Mutating a minibinder against MxaH

The surface of MxaH that this binder covers is built from helices and the loops beside them. It offers an exposed tryptophan and a methionine, surrounded by polar side chains and several arginines. The target is the MxaH protein of an Advenella species, possibly just one domain of it, and the binder is a helical protein of 74 residues.

Target sequence: MVLLAAILSGCGEEPQEDPVLTAPTIVTQDDELTKDWLKREDNVDPAQWMAEKEAANDPAYDKEAATAEIRELLDRANENFVESARMIANRAVQLQNTLASKGINERARDIIVKLNSIKNPSIQSARFGALCQYYSTLREQGMSSDDALNTLSRHDASQMH

Starting binder: QKSEEIDDEIKFLFDRLSDDYEDEEELAKLLRKLKKQGKLEPLRRYIEKYFSGERGEELLFFFDKFILKEDDDD

All structures and binding effects here are computed, and none is measured. The binder starts with its fourth helix lying along this surface. Each round mutates the working design, the best so far, and is judged against it.

Round 1. On this prediction, L30->F would make binding weaker. Binder L30 sits in helix 2 and has no steady contact with the target, yet the phenylalanine variant cannot be placed with confidence. The contacts don't explain this, though a bulkier ring might disturb the binder's own packing.

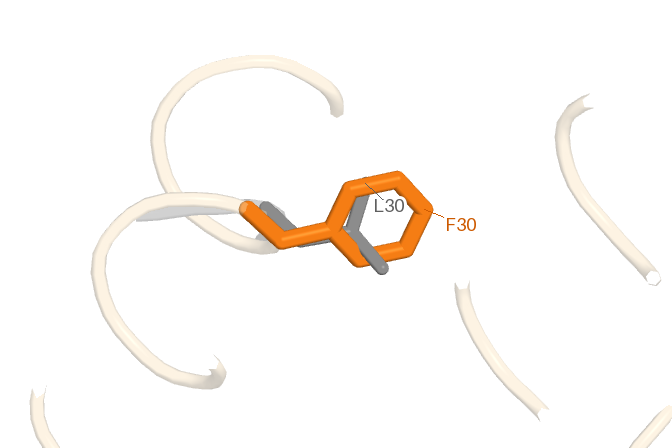
L30->F on the earlier design's pose, with the old side chain gray, the new one orange and no target residue (blue in the close-ups) near enough to draw. Only one of the repeated predictions is pictured each time, with dashes for its possible hydrogen bonds; the text counts only contacts that most of the models share.

Round 2. Next is E57->V, and predicted affinity worsens. Binder E57, in helix 4, forms a salt bridge with target R127 while resting against the similarly charged E83. Valine removes both the repulsion and the attraction, and the model no longer settles on a pose. The salt bridge is probably worth more than the relief, and valine is also a poor helix former.

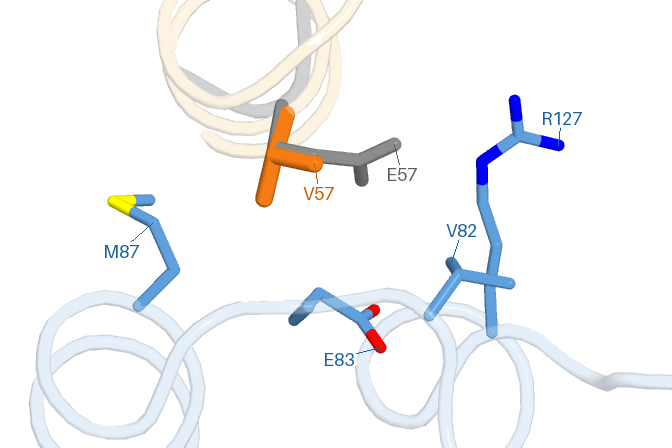
E57->V on the earlier design's pose, near target E83, M87 and R127.

Round 3. E57->V/F61->S/K65->H weakens predicted binding and leaves the pose uncertain. Binder F61 lies against target W37, M87, N90, R91 and Q94, a space serine is too small to fill, while binder K65 only grazes target Q94. Since E57->V already loses alone, we can't tell what the other two mutations cost.

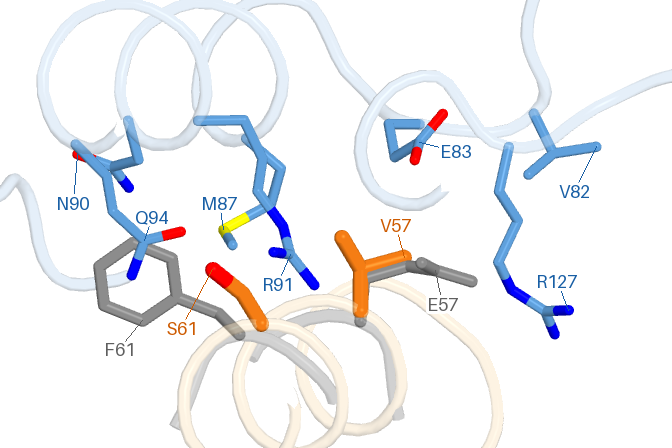
F61->S and E57->V on the earlier design's pose, with target E83, M87, N90, R91, Q94 and R127.

Round 4. By the model's account, Y21->H/E57->M would bind more weakly. Binder Y21 reaches from a loop to target W37, and histidine offers a smaller, more polar ring there. Methionine at 57 has the length of glutamate but no charge for target R127. Either loss could explain why no reliable pose emerges.

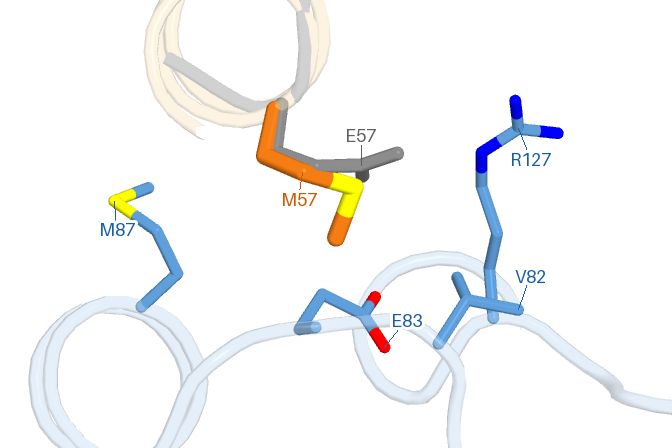
E57->M on the earlier design's pose, beside target E83, M87 and R127.

Round 5. With E58->Q/L68->H, computed affinity falls and the placement is unreliable. Binder E58 pairs with target R40 and R86 and leans on W37 and M87. Glutamine keeps its shape but drops the charge that suits those arginines. Further down helix 4, histidine replaces a leucine resting on target T98 and Q133. I suspect the lost charge, but neither mutation is isolated.

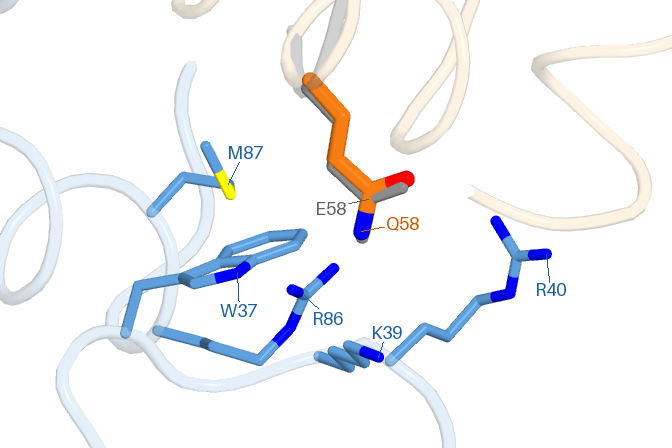
E58->Q on the earlier design's pose, among target W37, R40, R86 and M87.

Round 6. F61->M weakens binding in the model, which finds no convincing pose. Methionine is still hydrophobic, so the patch formed by target W37, M87, N90, R91 and Q94 seems to need more than grease. A flat, rigid ring probably fills it better than a flexible chain.

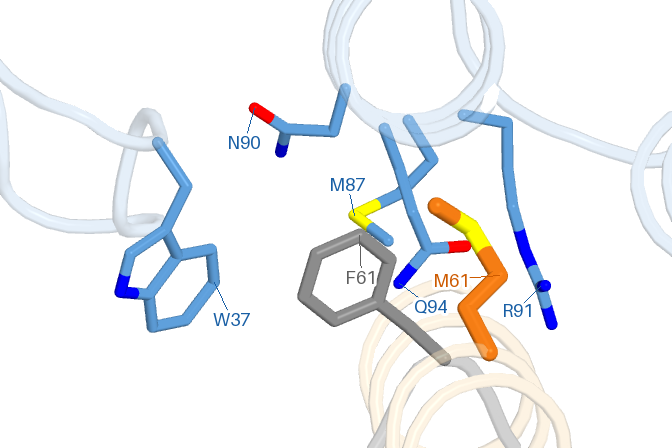
F61->M on the earlier design's pose, with target W37, M87, N90, R91 and Q94.

Round 7. On this prediction, E58->D/L68->D/D71->K would make binding stronger. The shorter binder D58 holds on to target R86 and M87 but lets go of R40 and W37. Binder D68 only brushes target Q94 and T98, and binder K71, like the aspartate before it, has no steady partner. Elsewhere, binder E24 gains a salt bridge to target K39, binder E54 meets target R40, and binder K65 settles on target Q94. The backbone hydrogen bond from binder L60 to target R91 goes. This looks like a reseating of the binder that no single mutation can claim, and all three enter the working design.

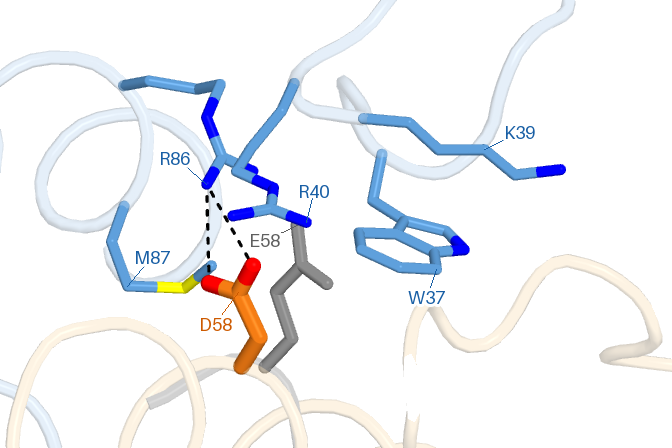
E58->D with target W37, K39, R40, R86 and M87.

Round 8. For R44->I/L60->M/D64->K, predicted affinity drops sharply and the pose is in doubt. Binder R44, in helix 3, has no steady target contact, and binder L60 rests on target R127. Binder D64 touches target Q133 and forms a salt bridge with R91. Lysine would set a positive charge against that arginine, the likeliest trouble of the three.

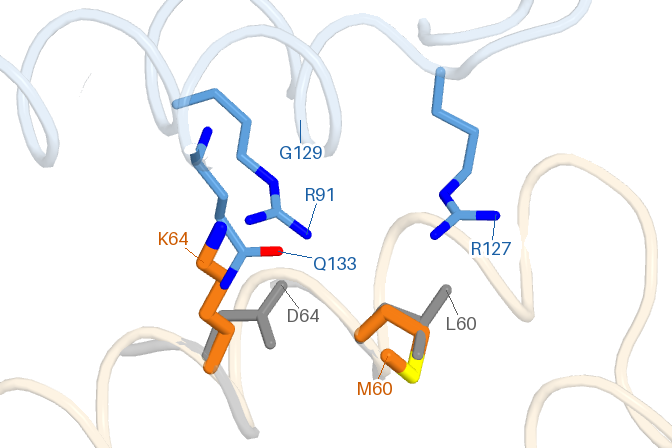
D64->K and L60->M on the earlier design's pose, near target R91, R127 and Q133.

Round 9. E22->H/E54->H greatly weakens predicted binding, with no dependable placement. Binder E22 is a loop residue without a steady partner, but binder E54 lies against target R40 and pairs with R86. A mostly neutral histidine cannot replace that salt bridge, which points toward position 54 without proving it.

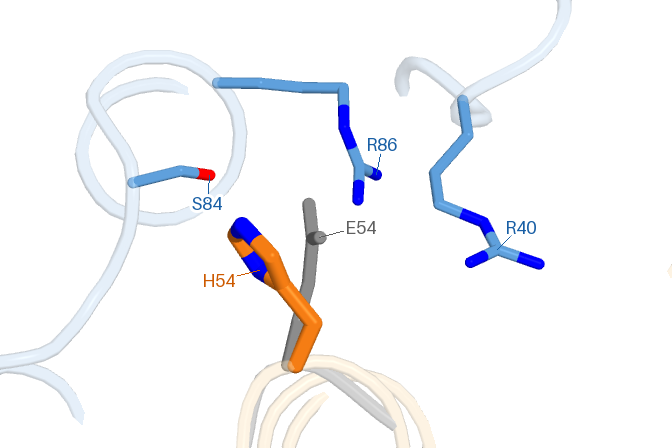
E54->H on the earlier design's pose, beside target R40, S84 and R86.

Round 10. According to the model, Y21->W/D58->L/L60->V would make binding far weaker. Binder Y21 now lies against target W37 and K39, where tryptophan may be too bulky. Leucine at 58 removes the acid facing target R86, and valine at 60 shortens the side chain touching target R127. The pose is too uncertain to separate these effects.

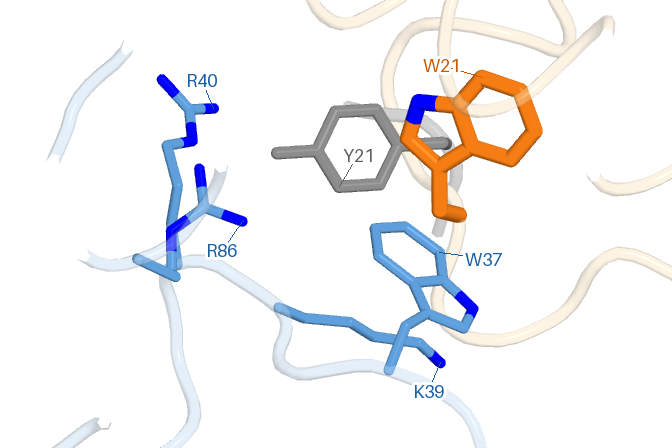
Y21->W on the earlier design's pose, with target W37, K39, R40 and R86.

Round 11. Now comes E57->D, and predicted affinity improves. Aspartate keeps the salt bridge to target R127, and although it no longer lies against that arginine or E83, it escapes the close approach to E83's negative charge. Valine and methionine gave up the charge altogether, so a shorter acid seems to keep the attraction while easing the repulsion. Binder D68 also gains a hydrogen bond to target T98, though binder R44 drifts near the like-charged target R91. The working design takes D57.

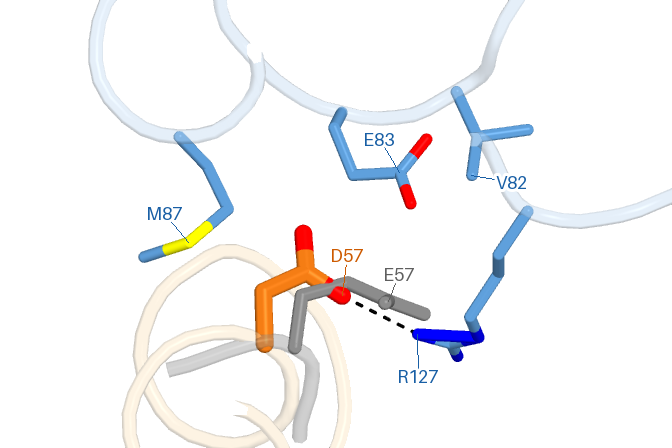
E57->D with target V82, E83, M87 and R127.

Round 12. S18->D/K65->V weakens computed binding a great deal, and the model cannot place the binder reliably. Binder S18, in helix 1, makes no steady target contact. Binder K65 lies along target Q94, where valine would have less reach. That modest contact hardly accounts for so large a loss.

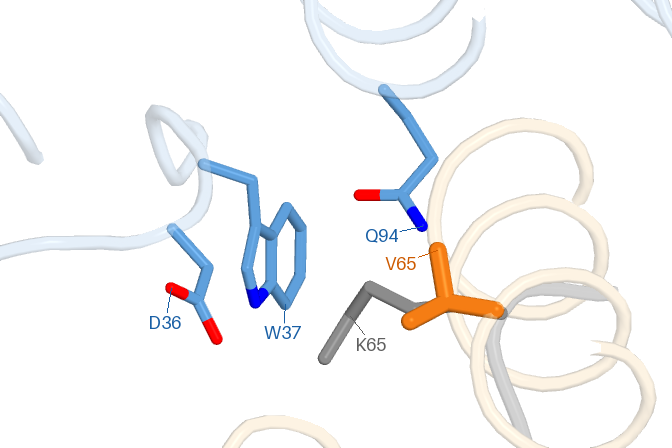
K65->V on the earlier design's pose, near target D36, W37 and Q94.

Round 13. On this prediction, E24->F/F61->H would make binding much weaker, again without a trustworthy pose. Binder E24, in helix 2, lies against target W37, hydrogen-bonds to it and pairs with K39. Phenylalanine can make neither polar bond. Histidine keeps a ring at 61, but a smaller, more polar one for target W37 and M87. Both mutations plausibly hurt.

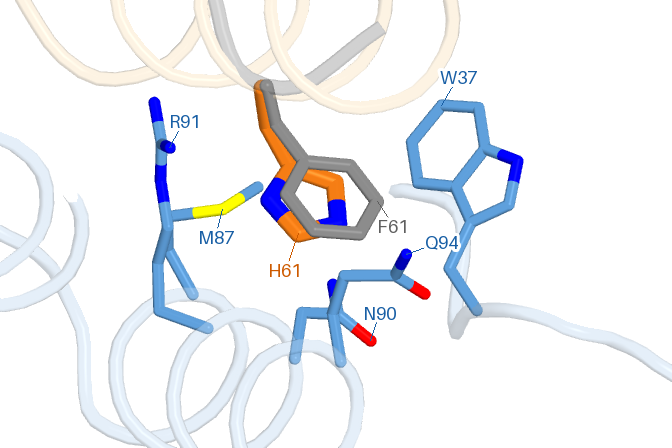
F61->H on the earlier design's pose, among target W37, M87, N90, R91 and Q94.

Round 14. With S18->D/K35->Y/E41->L, modelled affinity falls steeply and no firm pose remains. These binder positions lie in helices 1, 2 and 3, and none has a steady target contact, so the interface offers no explanation. S18->D is shared with round 12, which makes it a suspect, perhaps through an effect on the fold.

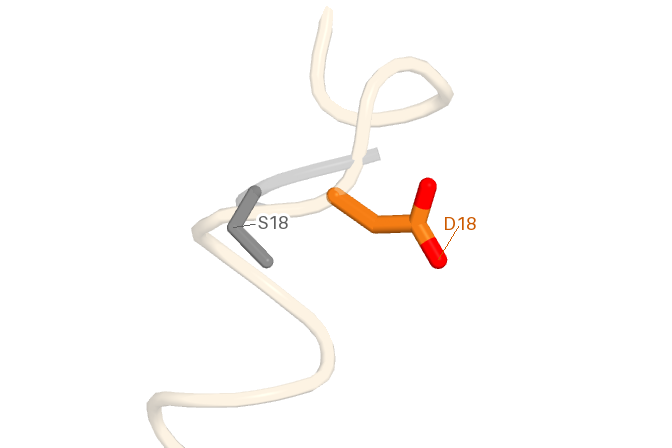
S18->D on the earlier design's pose, with no target residue close enough to draw.

Round 15. D57->H/D68->H/K71->A strongly weakens predicted binding and leaves the placement unresolved. Each mutation takes away a polar contact of helix 4. In the working design, D57 pairs with target R127, D68 hydrogen-bonds to target T98, and K71 by now reaches target E140. Histidine is a poor stand-in for an acid and alanine has no charge to offer, but the blame can't be divided.

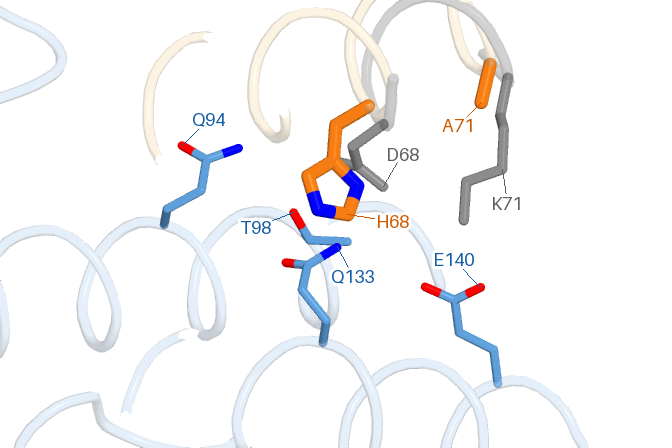
D68->H and K71->A on the earlier design's pose, with target Q94, T98, Q133 and E140.

Round 16. The prediction for L59->A/D73->N is that binding would be far stronger. Neither helix 4 position has a steady target contact before or after. Instead, binder D19 gains a backbone hydrogen bond to target R40, binder R55 comes to lie against that arginine despite their like charges, and binder R44 moves away from target R91. A smaller side chain at 59 may let the helices settle differently, but the contacts don't show which mutation matters. Both join the working design.

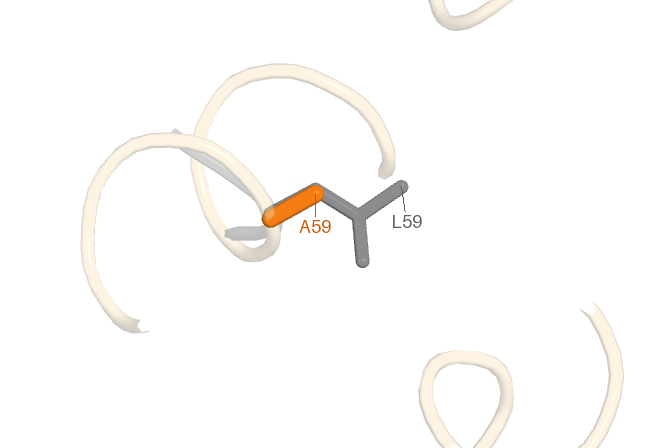
L59->A, with no target residue near enough to draw.

Round 17. With E24->D/K65->V/D72->Q, predicted affinity worsens. The shorter binder D24 loses its hold on target W37 and K39. Binder Q72 merely grazes target S101, where D72 had a salt bridge to K102. Binder V65 keeps target Q94 and adds W37. The binder's loop region also changes its grip. Y21 leaves target W37 and K39, D20 pairs with target K39, and D19 trades its backbone bond to target R40 for a salt bridge as S18 takes over the backbone contact. These new bonds apparently don't repay the losses.

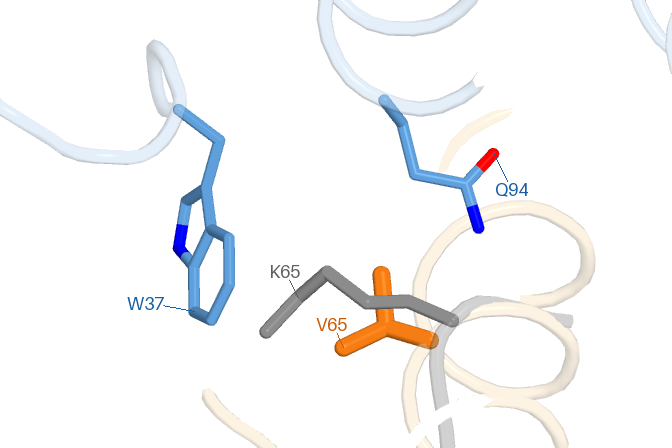
K65->V beside target W37 and Q94.

Round 18. E22->K/E48->T/K65->V weakens predicted binding. Binder K22 just brushes target K39, bringing a positive charge where a negative one had no steady contact. Position 48, in helix 3, stays clear of the target, and binder V65 rests on target Q94 as lysine did. Binder R55 leaves target R40. Valine at 65 evidently allows a pose, but every variant carrying it loses, and it is never tested alone.

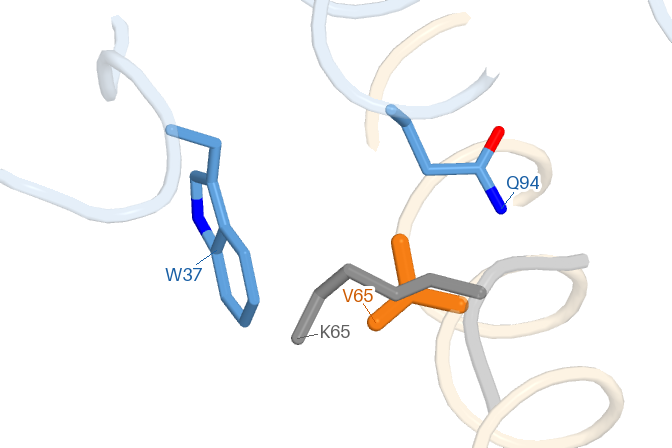
K65->V with target W37 and Q94.

The best design overall is the one from round 16, carrying E57->D/E58->D/L59->A/L68->D/D71->K/D73->N. It is predicted to bind far better than the start, and the model is confident of its interface.

Final binder: QKSEEIDDEIKFLFDRLSDDYEDEEELAKLLRKLKKQGKLEPLRRYIEKYFSGERGDDALFFFDKFIDKEKDND

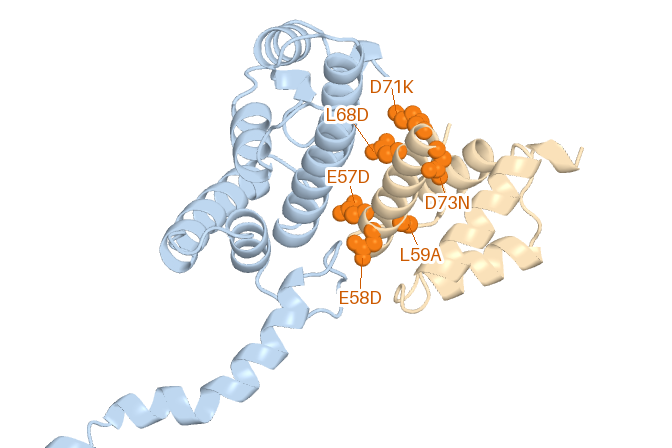
The whole final complex, with the target pale blue, the binder pale orange and the side chains that differ from the start as orange spheres.

For this target, the predictions favor an aromatic anchor flanked by acids on helix 4. Binder F61 fills the patch of target W37, M87, N90, R91 and Q94, and even methionine does worse there. Binder E54 pairs with target R86, D58 with R86 and once again R40, and D64 with R91. Position 57 does best with a short acid that reaches target R127 without crowding E83.

Around this core, the favored design holds target W37 and K39 with binder Y21 and E24, the latter apparently needing glutamate's length, and meets target R40 with the backbone of D19. Toward the end of helix 4, binder K65 lies on target Q94, D68 hydrogen-bonds to T98, and D72 pairs with K102.

The predictions argue against neutralizing or reversing the acids that face the target's arginines, replacing F61, or shortening E24, although much of that evidence comes from combined mutations. They also warn against treating positions off the interface as free to change, since L30->F alone lowers predicted binding and L59->A/D73->N raises it greatly.